Side-chain swaps in a minibinder against PilZ

The site on PilZ, a type 4 fimbrial biogenesis protein from Gammaproteobacteria, poses a problem of mixed chemistry. Its strands expose nonpolar side chains right beside charged ones, with helices and loops around the edges. Covering nonpolar surface is generally favorable, while taking water away from a charged group has a cost, and a binder here meets both within a small area. The binder in this case is a helical miniprotein of 63 residues.

Target sequence: MSEQNLAIQSGIVRLDIADRAELCAAYMPFITNGGLFVKQQYLTNAYYDMGADVFLLMHLVEQNERMPVAGKVVWVTPRNTGSPRPPGIGVQFAAQDNGATQQRLETLLAGMLENRRTSYTM

Starting binder sequence: SPKEKELLEALKALKKEYRAKGKDSFDDEVDLAFDMKKIGEKVLGPKNPKVIFIIMAYVLKYA

The two are predicted to dock like this:
Amino acid sequence: MSEQNLAIQSGIVRLDIADRAELCAAYMPFITNGGLFVKQQYLTNAYYDMGADVFLLMHLVEQNERMPVAGKVVWVTPRNTGSPRPPGIGVQFAAQDNGATQQRLETLLAGMLENRRTSYTM
Amino acid sequence: SPKEKELLEALKALKKEYRAKGKDSFDDEVDLAFDMKKIGEKVLGPKNPKVIFIIMAYVLKYA
Repeated sequence: MSEQNLAIQSGIVRLDIADRAELCAAYMPFITNGGLFVKQQYLTNAYYDMGADVFLLMHLVEQNERMPVAGKVVWVTPRNTGSPRPPGIGVQFAAQDNGATQQRLETLLAGMLENRRTSYTM
Repeated sequence: SPKEKELLEALKALKKEYRAKGKDSFDDEVDLAFDMKKIGEKVLGPKNPKVIFIIMAYVLKYA
């Protein structure tokens, strides 16, 4: 039996969001407090279980804005599922900022979420 | 707890060191967070779930 060589990183994820189209695709509006889908490419070889705590270090490149946010894994899209969705994890934003992250992202995405044709999760 | 207080003092010192060196880019912020994780794992153990939690609380409150 070959041993799996997974690098486990417990919960710090760097995320450079290039533009609002990418942000719109990743944003999870149906999650309490809001959430963000993080494609596996941002996780490198790290493995995250459901319920894991994640500290997202977001950089909104077009806005030149840094958004550190605490969250918890509430969704996993595994590799090689045959699904058109990319592999990755969905991170629910923590309530401790009283919805500030959710509010900021929904402001940036105003009008886009209602008409989006593609999301990474829905 | 005494170890959690020890960790918080170490995080404060590490941030002060980064600031003194003028390290304020986004790359530096990411490096700082991973350095904080290394210290937290040393103080509390590598599988202690409080490591990430304390780092998040520190960064979000005192950044």

All structures and all gains or losses in binding described here are computed predictions, and none has been checked by experiment. Each variant makes one swap in the incumbent, the best design up to that point.

In the starting model, the binder's second helix lies across target I12, R14, L57 and R66, while its third helix covers target F55, P68 and A70 and also reaches the stretch from S10 to I12. In the loop before the second helix, the backbone of binder D24 makes a hydrogen bond with target R66.

Under F26D, the predicted affinity of the binder moves sharply downward. Binder F26, in the second helix, nestles among target R14, L57, M58, H59 and R66, where an aromatic ring can meet both nonpolar groups and the long arms of the arginines. With aspartate there, the binder cannot be placed reliably, so there are no new contacts to read. A negative charge might seem suited to two nearby arginines, but it probably cannot make up for the lost ring.

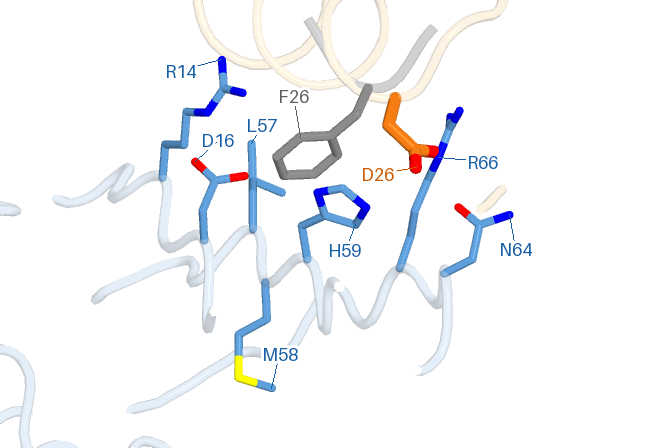
Binder F26D laid onto the earlier design's pose near target R14, L57, M58, H59 and R66, with the old side chain gray, the new one orange and target residues blue. The close-ups each come from a single predicted structure, whose polar contacts are dashed; only those that persist from model to model count as bonds in the text.

What is modeled next is D27Y, and it appears to impair binding severely. Binder D27, in the second helix, forms a salt bridge with target R14. Tyrosine is neutral and much larger, and the variant has no dependable docked position. Loss of the charge pair is a likely cause, although the added bulk may contribute.

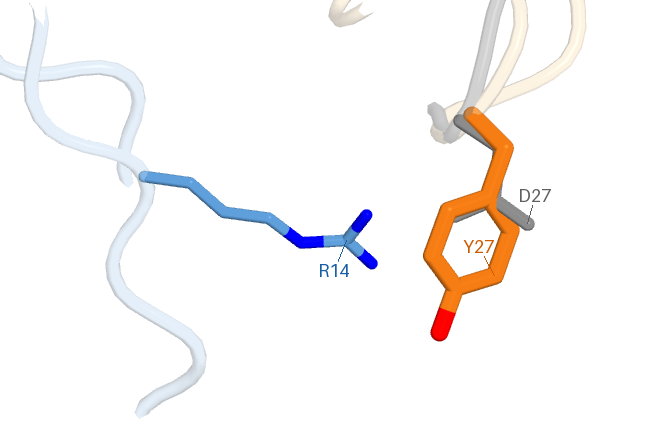
Binder D27Y laid onto the earlier design's pose, beside target R14.

In the E29K variant, predicted recognition of the target is far poorer than in the incumbent. Binder E29, also in the second helix, makes a salt bridge with target R66. Lysine reverses the charge, which would be expected to turn attraction into repulsion, though the modeled complex is too uncertain to show where the new side chain goes. The starting design remains the incumbent.

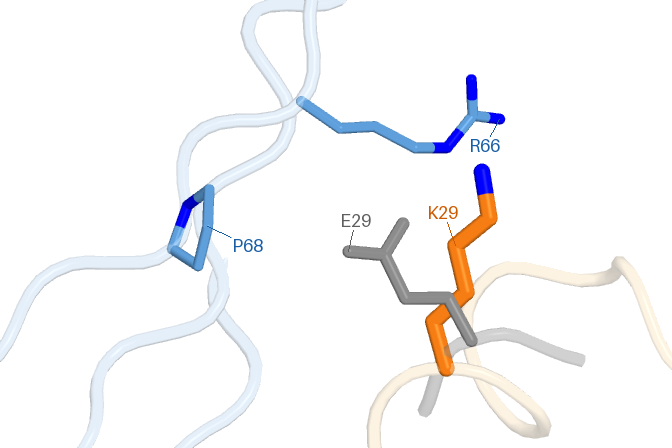
Binder E29K with target R66 and P68.

With F53N, the computed affinity moves upward. Binder F53, in the third helix, has no consistent contact with the target, and the asparagine only grazes the target's D53. So light a contact does not explain the gain by itself. One possibility is that a polar side chain is easier to accommodate near the target's carboxylate than an unused aromatic ring. F53N is carried forward in the new incumbent.

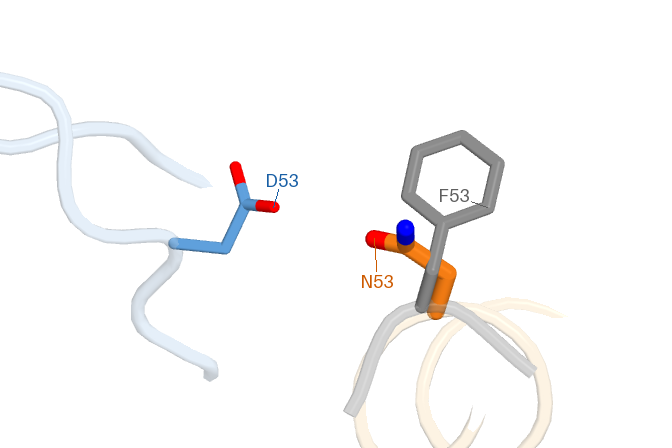
Binder F53N with target D53.

The swap modeled here is M56F, and it appears to weaken binding. Binder M56, in the third helix, rests against target F55 and A70. Phenylalanine keeps both and adds target V69 and Q96, while binder V59 gains a contact with target P68. However, binder L60 loses its hold on target F55 and P68. The rigid ring may win its extra contacts at the expense of a neighbor one turn along, where flexible methionine lets both fit. The incumbent keeps M56.

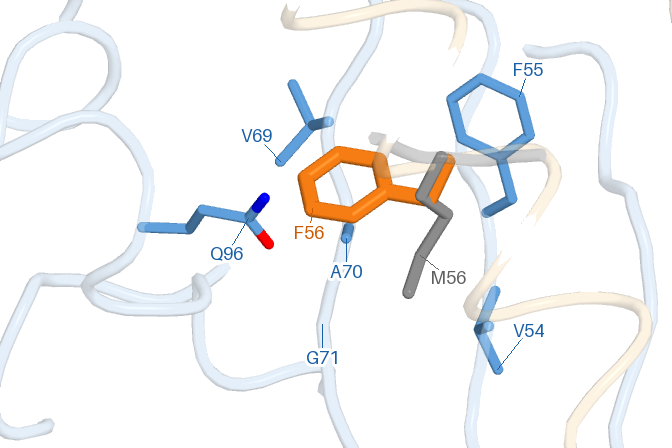
Binder M56F among target F55, V69, A70 and Q96.

In the I54V variant, predicted recognition is about equal to that of the incumbent. Neither isoleucine nor valine at this third-helix position makes a lasting contact with the target in the current pose, so removing one carbon presumably changes little at the interface. The swap is not kept.

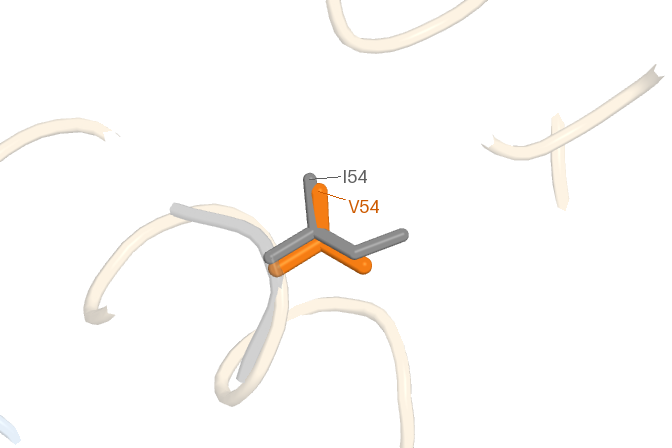
Binder I54V, with no target residue near enough to be drawn.

Under L60V, the expected affinity hardly moves. Binder L60, in the third helix, lies against target F55 and P68. The shorter valine only brushes these two, along with target A70, Q96 and D97. Meanwhile, binder M56 picks up target D53 and binder V59 picks up target P68, which may offset the looser fit. The incumbent retains leucine.

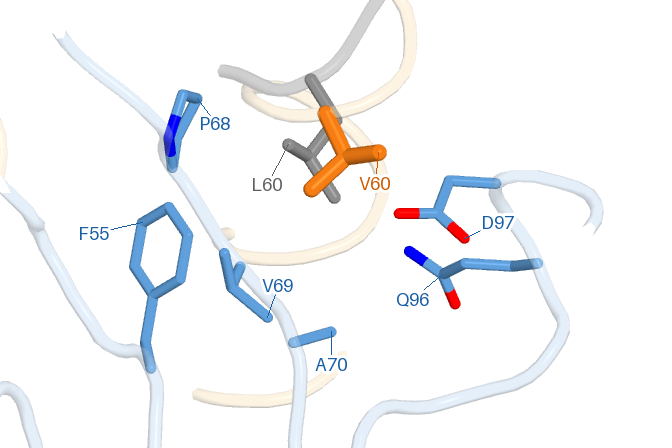
Binder L60V near target F55, P68, A70, Q96 and D97.

When S25T is modeled, it appears to leave binding essentially unaffected. Binder S25 sits in the loop leading into the second helix and makes only glancing contact with target R66. Threonine does the same, keeping the hydroxyl and adding a methyl group that seems to find no use. Serine stays.

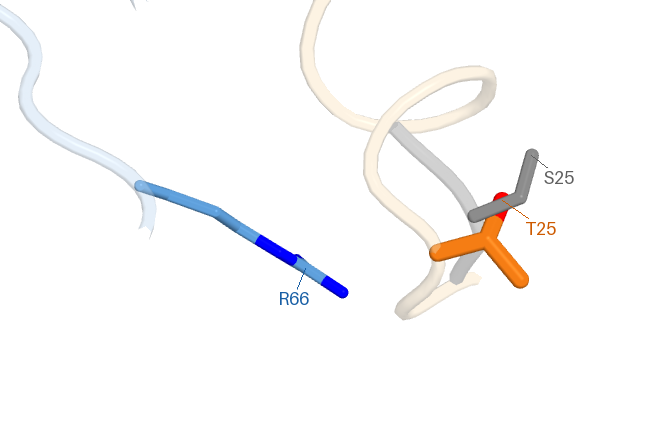
Binder S25T beside target R66.

In the N53R variant, computed recognition of the target roughly matches that of the incumbent. The slight contact between binder N53 and target D53 becomes a salt bridge, yet brings no clear benefit. The attraction may be cancelled by the cost of ordering a long side chain and partly dehydrating two charges. With asparagine and arginine faring alike, the earlier gain at this position may owe more to removing phenylalanine than to any particular new bond. The incumbent keeps N53.

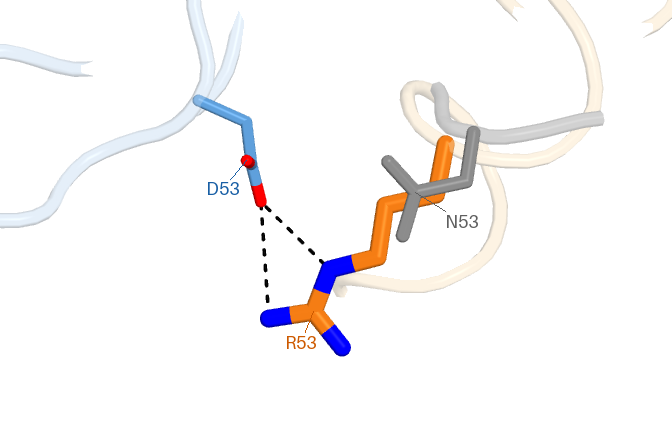
Binder N53R with target D53.

Under I52K, the predicted affinity falls steeply. Binder I52, in the third helix, sits against target G11 and I12. Lysine leaves that patch and lies against target D53 instead, and binder I55 loses its contact with target F55. The likely reading is that a charged side chain cannot do the isoleucine's nonpolar job, and that being near an aspartate does not repay the loss.

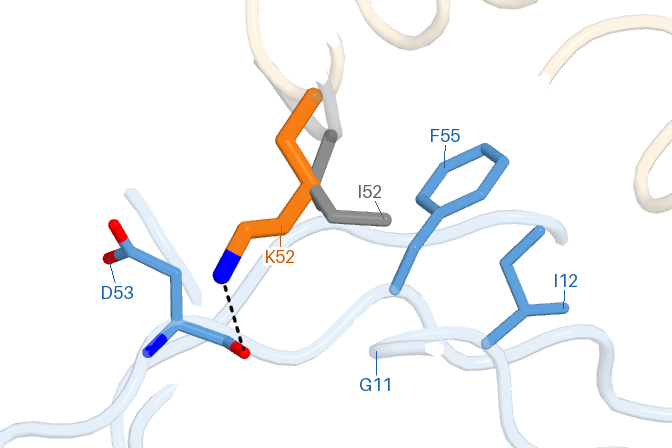
Binder I52K with target G11, I12, D53 and F55.

D27Y is modeled again, now in the incumbent carrying F53N, and it appears to impair binding greatly. This time there is a structure to interpret: the salt bridge from binder D27 to target R14 is gone, the tyrosine only skims that arginine, and the binder shifts on the target. Aromatic rings can stack on arginines, but both tests suggest that this one is much better served by a carboxylate.

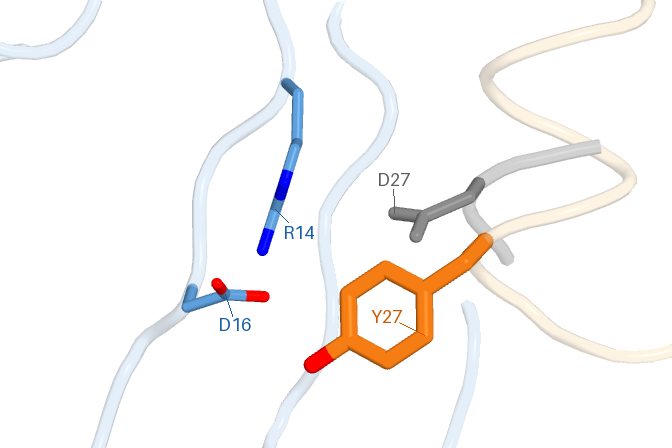
Binder D27Y near target R14 and D16.

In the F34E variant, predicted recognition is about level with the incumbent. Binder F34, in the second helix, leans on target I12, and glutamate keeps that contact, probably through the nonpolar part of its side chain. In this pose the ring seems to add little that glutamate cannot supply. The swap is not adopted, so F34 remains.

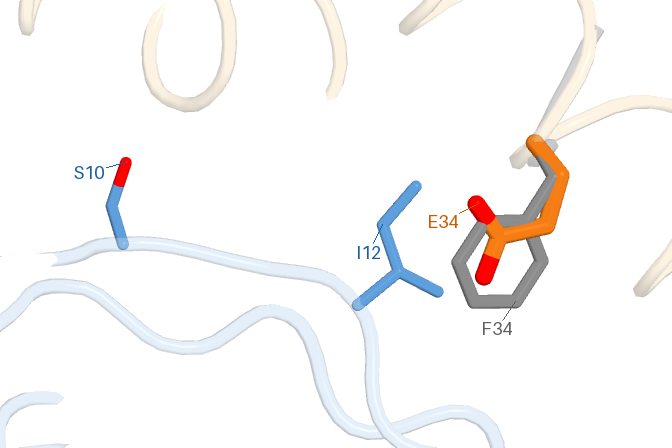
Binder F34E near target S10 and I12.

With K50F, the modeled affinity rises. Binder K50, in the third helix, has no regular partner on the target, whereas phenylalanine settles against target D53, K72, A94 and Q96. Most of these are polar residues, but the carbon portions of their side chains can offer a ring a surface to lie on.

The whole binder also shifts. Binder F26 gains target D16, binder E29 adds close side-chain contact with target R66, and binder R19 comes near the like charge of that same arginine. Contacts are lost between binder A33 and target I12, binder I52 and target G11, and binder I55 and target F55. The gain may therefore reflect the new seating as well as the ring itself. K50F joins F53N in the incumbent.

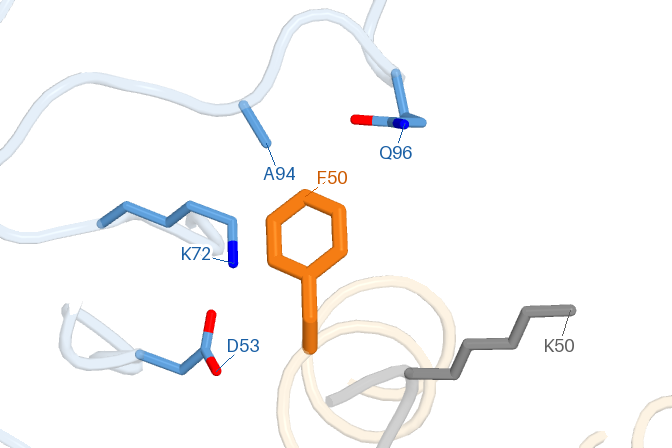
Binder K50F with target D53, K72, A94 and Q96, the old binder laid onto the new pose.

What is modeled in this case is V30W, and it appears to damage binding badly. Binder V30, in the second helix, fits against target R14 and L57, which binder F26 also touches. With tryptophan, no trustworthy arrangement of the complex emerges. The large double ring probably does not fit in the space that valine fills and holds the helix off the target.

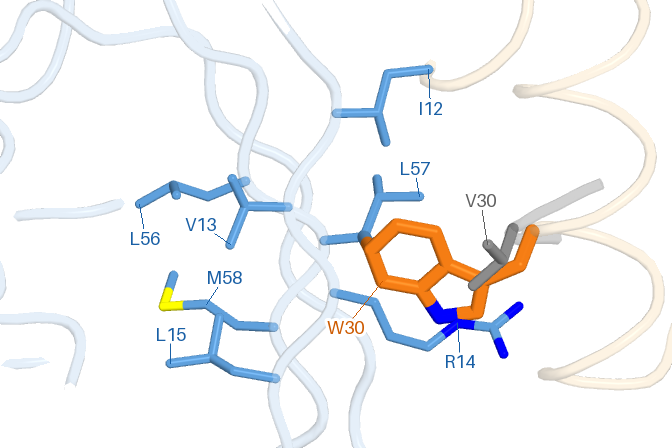
Binder V30W among target I12, R14, L15, L57 and M58.

In the R19P variant, recognition is predicted to be much poorer than in the incumbent. Binder R19, in the first helix, lies close to target R66, and proline removes that pairing of like charges without making a stable contact of its own. But the binder moves: its F26 loses target D16, its E29 loses the close fit against target R66, and its F34 loses target L6. Binder A33 returns to target I12, and binder I52 to target S10 and G11. Proline lacks the backbone hydrogen that a helix uses for bonding, so distortion of the binder plausibly outweighs any relief from repulsion.

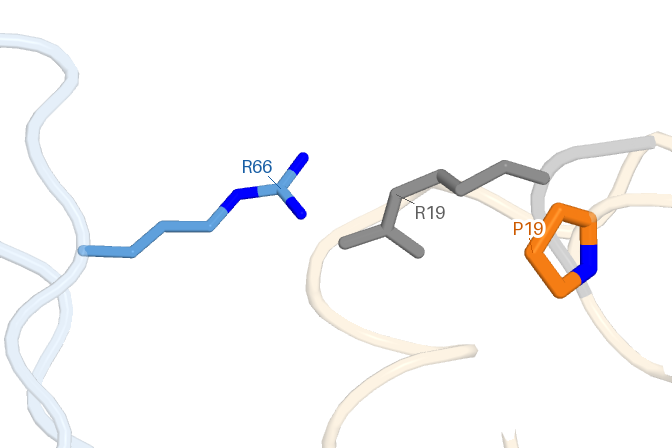
Binder R19P with target R66.

Under E29M, the computed affinity drops a long way. In the incumbent, binder E29 lies along target L57 and R66 and forms a salt bridge with the arginine. Methionine still touches both but cannot pair with the charge. The pose shifts too, with binder F26 leaving target D16 and binder F34 leaving target L6, while binder A33 and I52 regain contacts along target S10 to I12. Taken with E29K, this suggests that the negative charge matters here and that nonpolar contact cannot replace it.

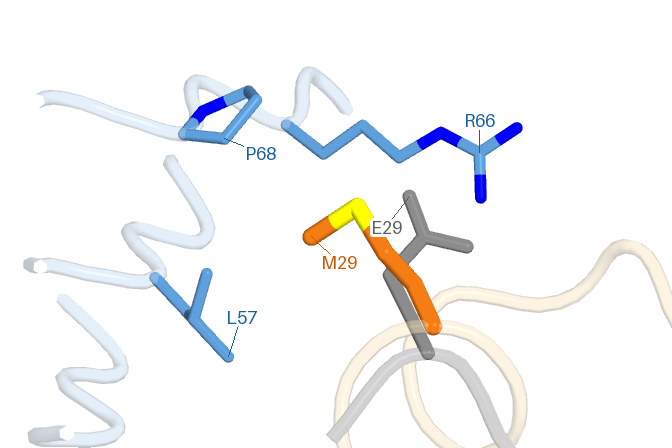
Binder E29M with target L57, R66 and P68.

F34E is modeled again, this time with K50F present, and it appears to impair binding severely. In the incumbent's present pose, binder F34 reaches target L6, A7 and S10 as well as I12. Glutamate keeps only I12, and the binder slides. Its F26 loses target D16 and its E29 fits less closely against target R66, while its A33 gains target I12 and F55 and its K37 gains target G11. The swap that was neutral earlier is probably costly now because the ring has acquired a largely nonpolar patch on a target helix. Tolerance seen in one pose need not carry over to another.

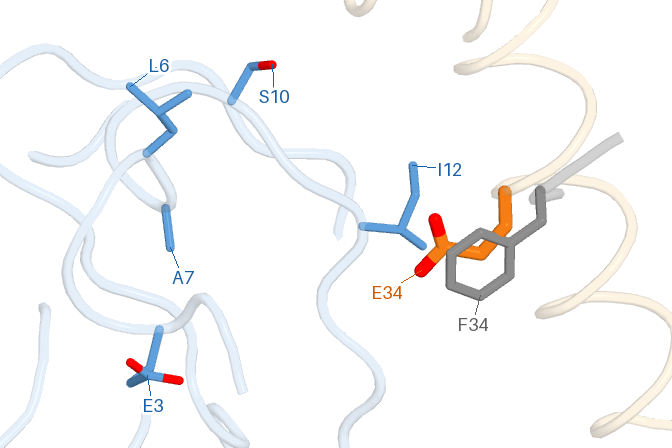
Binder F34E with target E3, L6, A7, S10 and I12.

The best design overall carries F53N and K50F. It is predicted to bind far better than the starting design, and its interface is modeled with confidence.

Final binder sequence: SPKEKELLEALKALKKEYRAKGKDSFDDEVDLAFDMKKIGEKVLGPKNPFVINIIMAYVLKYA

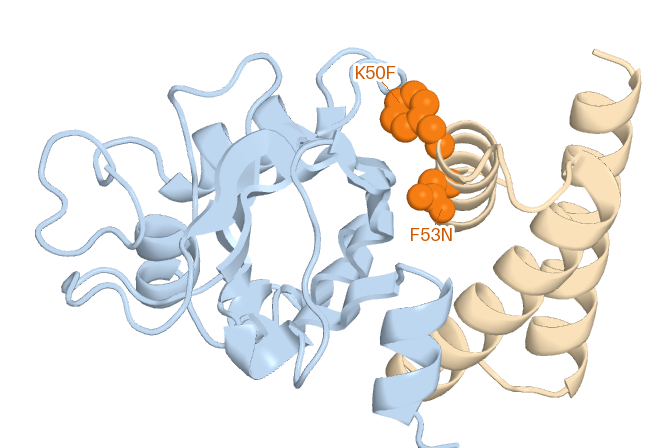
The whole final complex, with the target pale blue, the binder pale orange and the side chains changed by K50F and F53N as orange spheres.

The predictions favor a binder whose second helix meets the target's arginines with both charge and shape. That means a carboxylate at binder position 27 for target R14, another at 29 for target R66, an aromatic ring at 26 between those arginines, and a compact nonpolar side chain at 30 against target R14 and L57. On the third helix, they favor phenylalanine at 50, reaching target D53, K72, A94 and Q96. In the pose that comes with it, a ring at binder position 34 is also favored, covering target L6, A7, S10 and I12.

Elsewhere on the third helix, the models prefer a polar residue to phenylalanine at 53, where the final asparagine lies against target F55 and A70. They also prefer methionine to phenylalanine at binder position 56 over target F55, and isoleucine to lysine at binder position 52. Conservative swaps at binder positions 25, 54 and 60 make little predicted difference. All of these comparisons precede K50F and may not hold in the final pose, in which binder I54, for example, touches target A70 and Q96. The changes to avoid, by these predictions, are neutralizing or reversing the acids that face the arginines, putting charges in place of well-seated nonpolar side chains, crowding position 30, and placing proline at 19 in the first helix.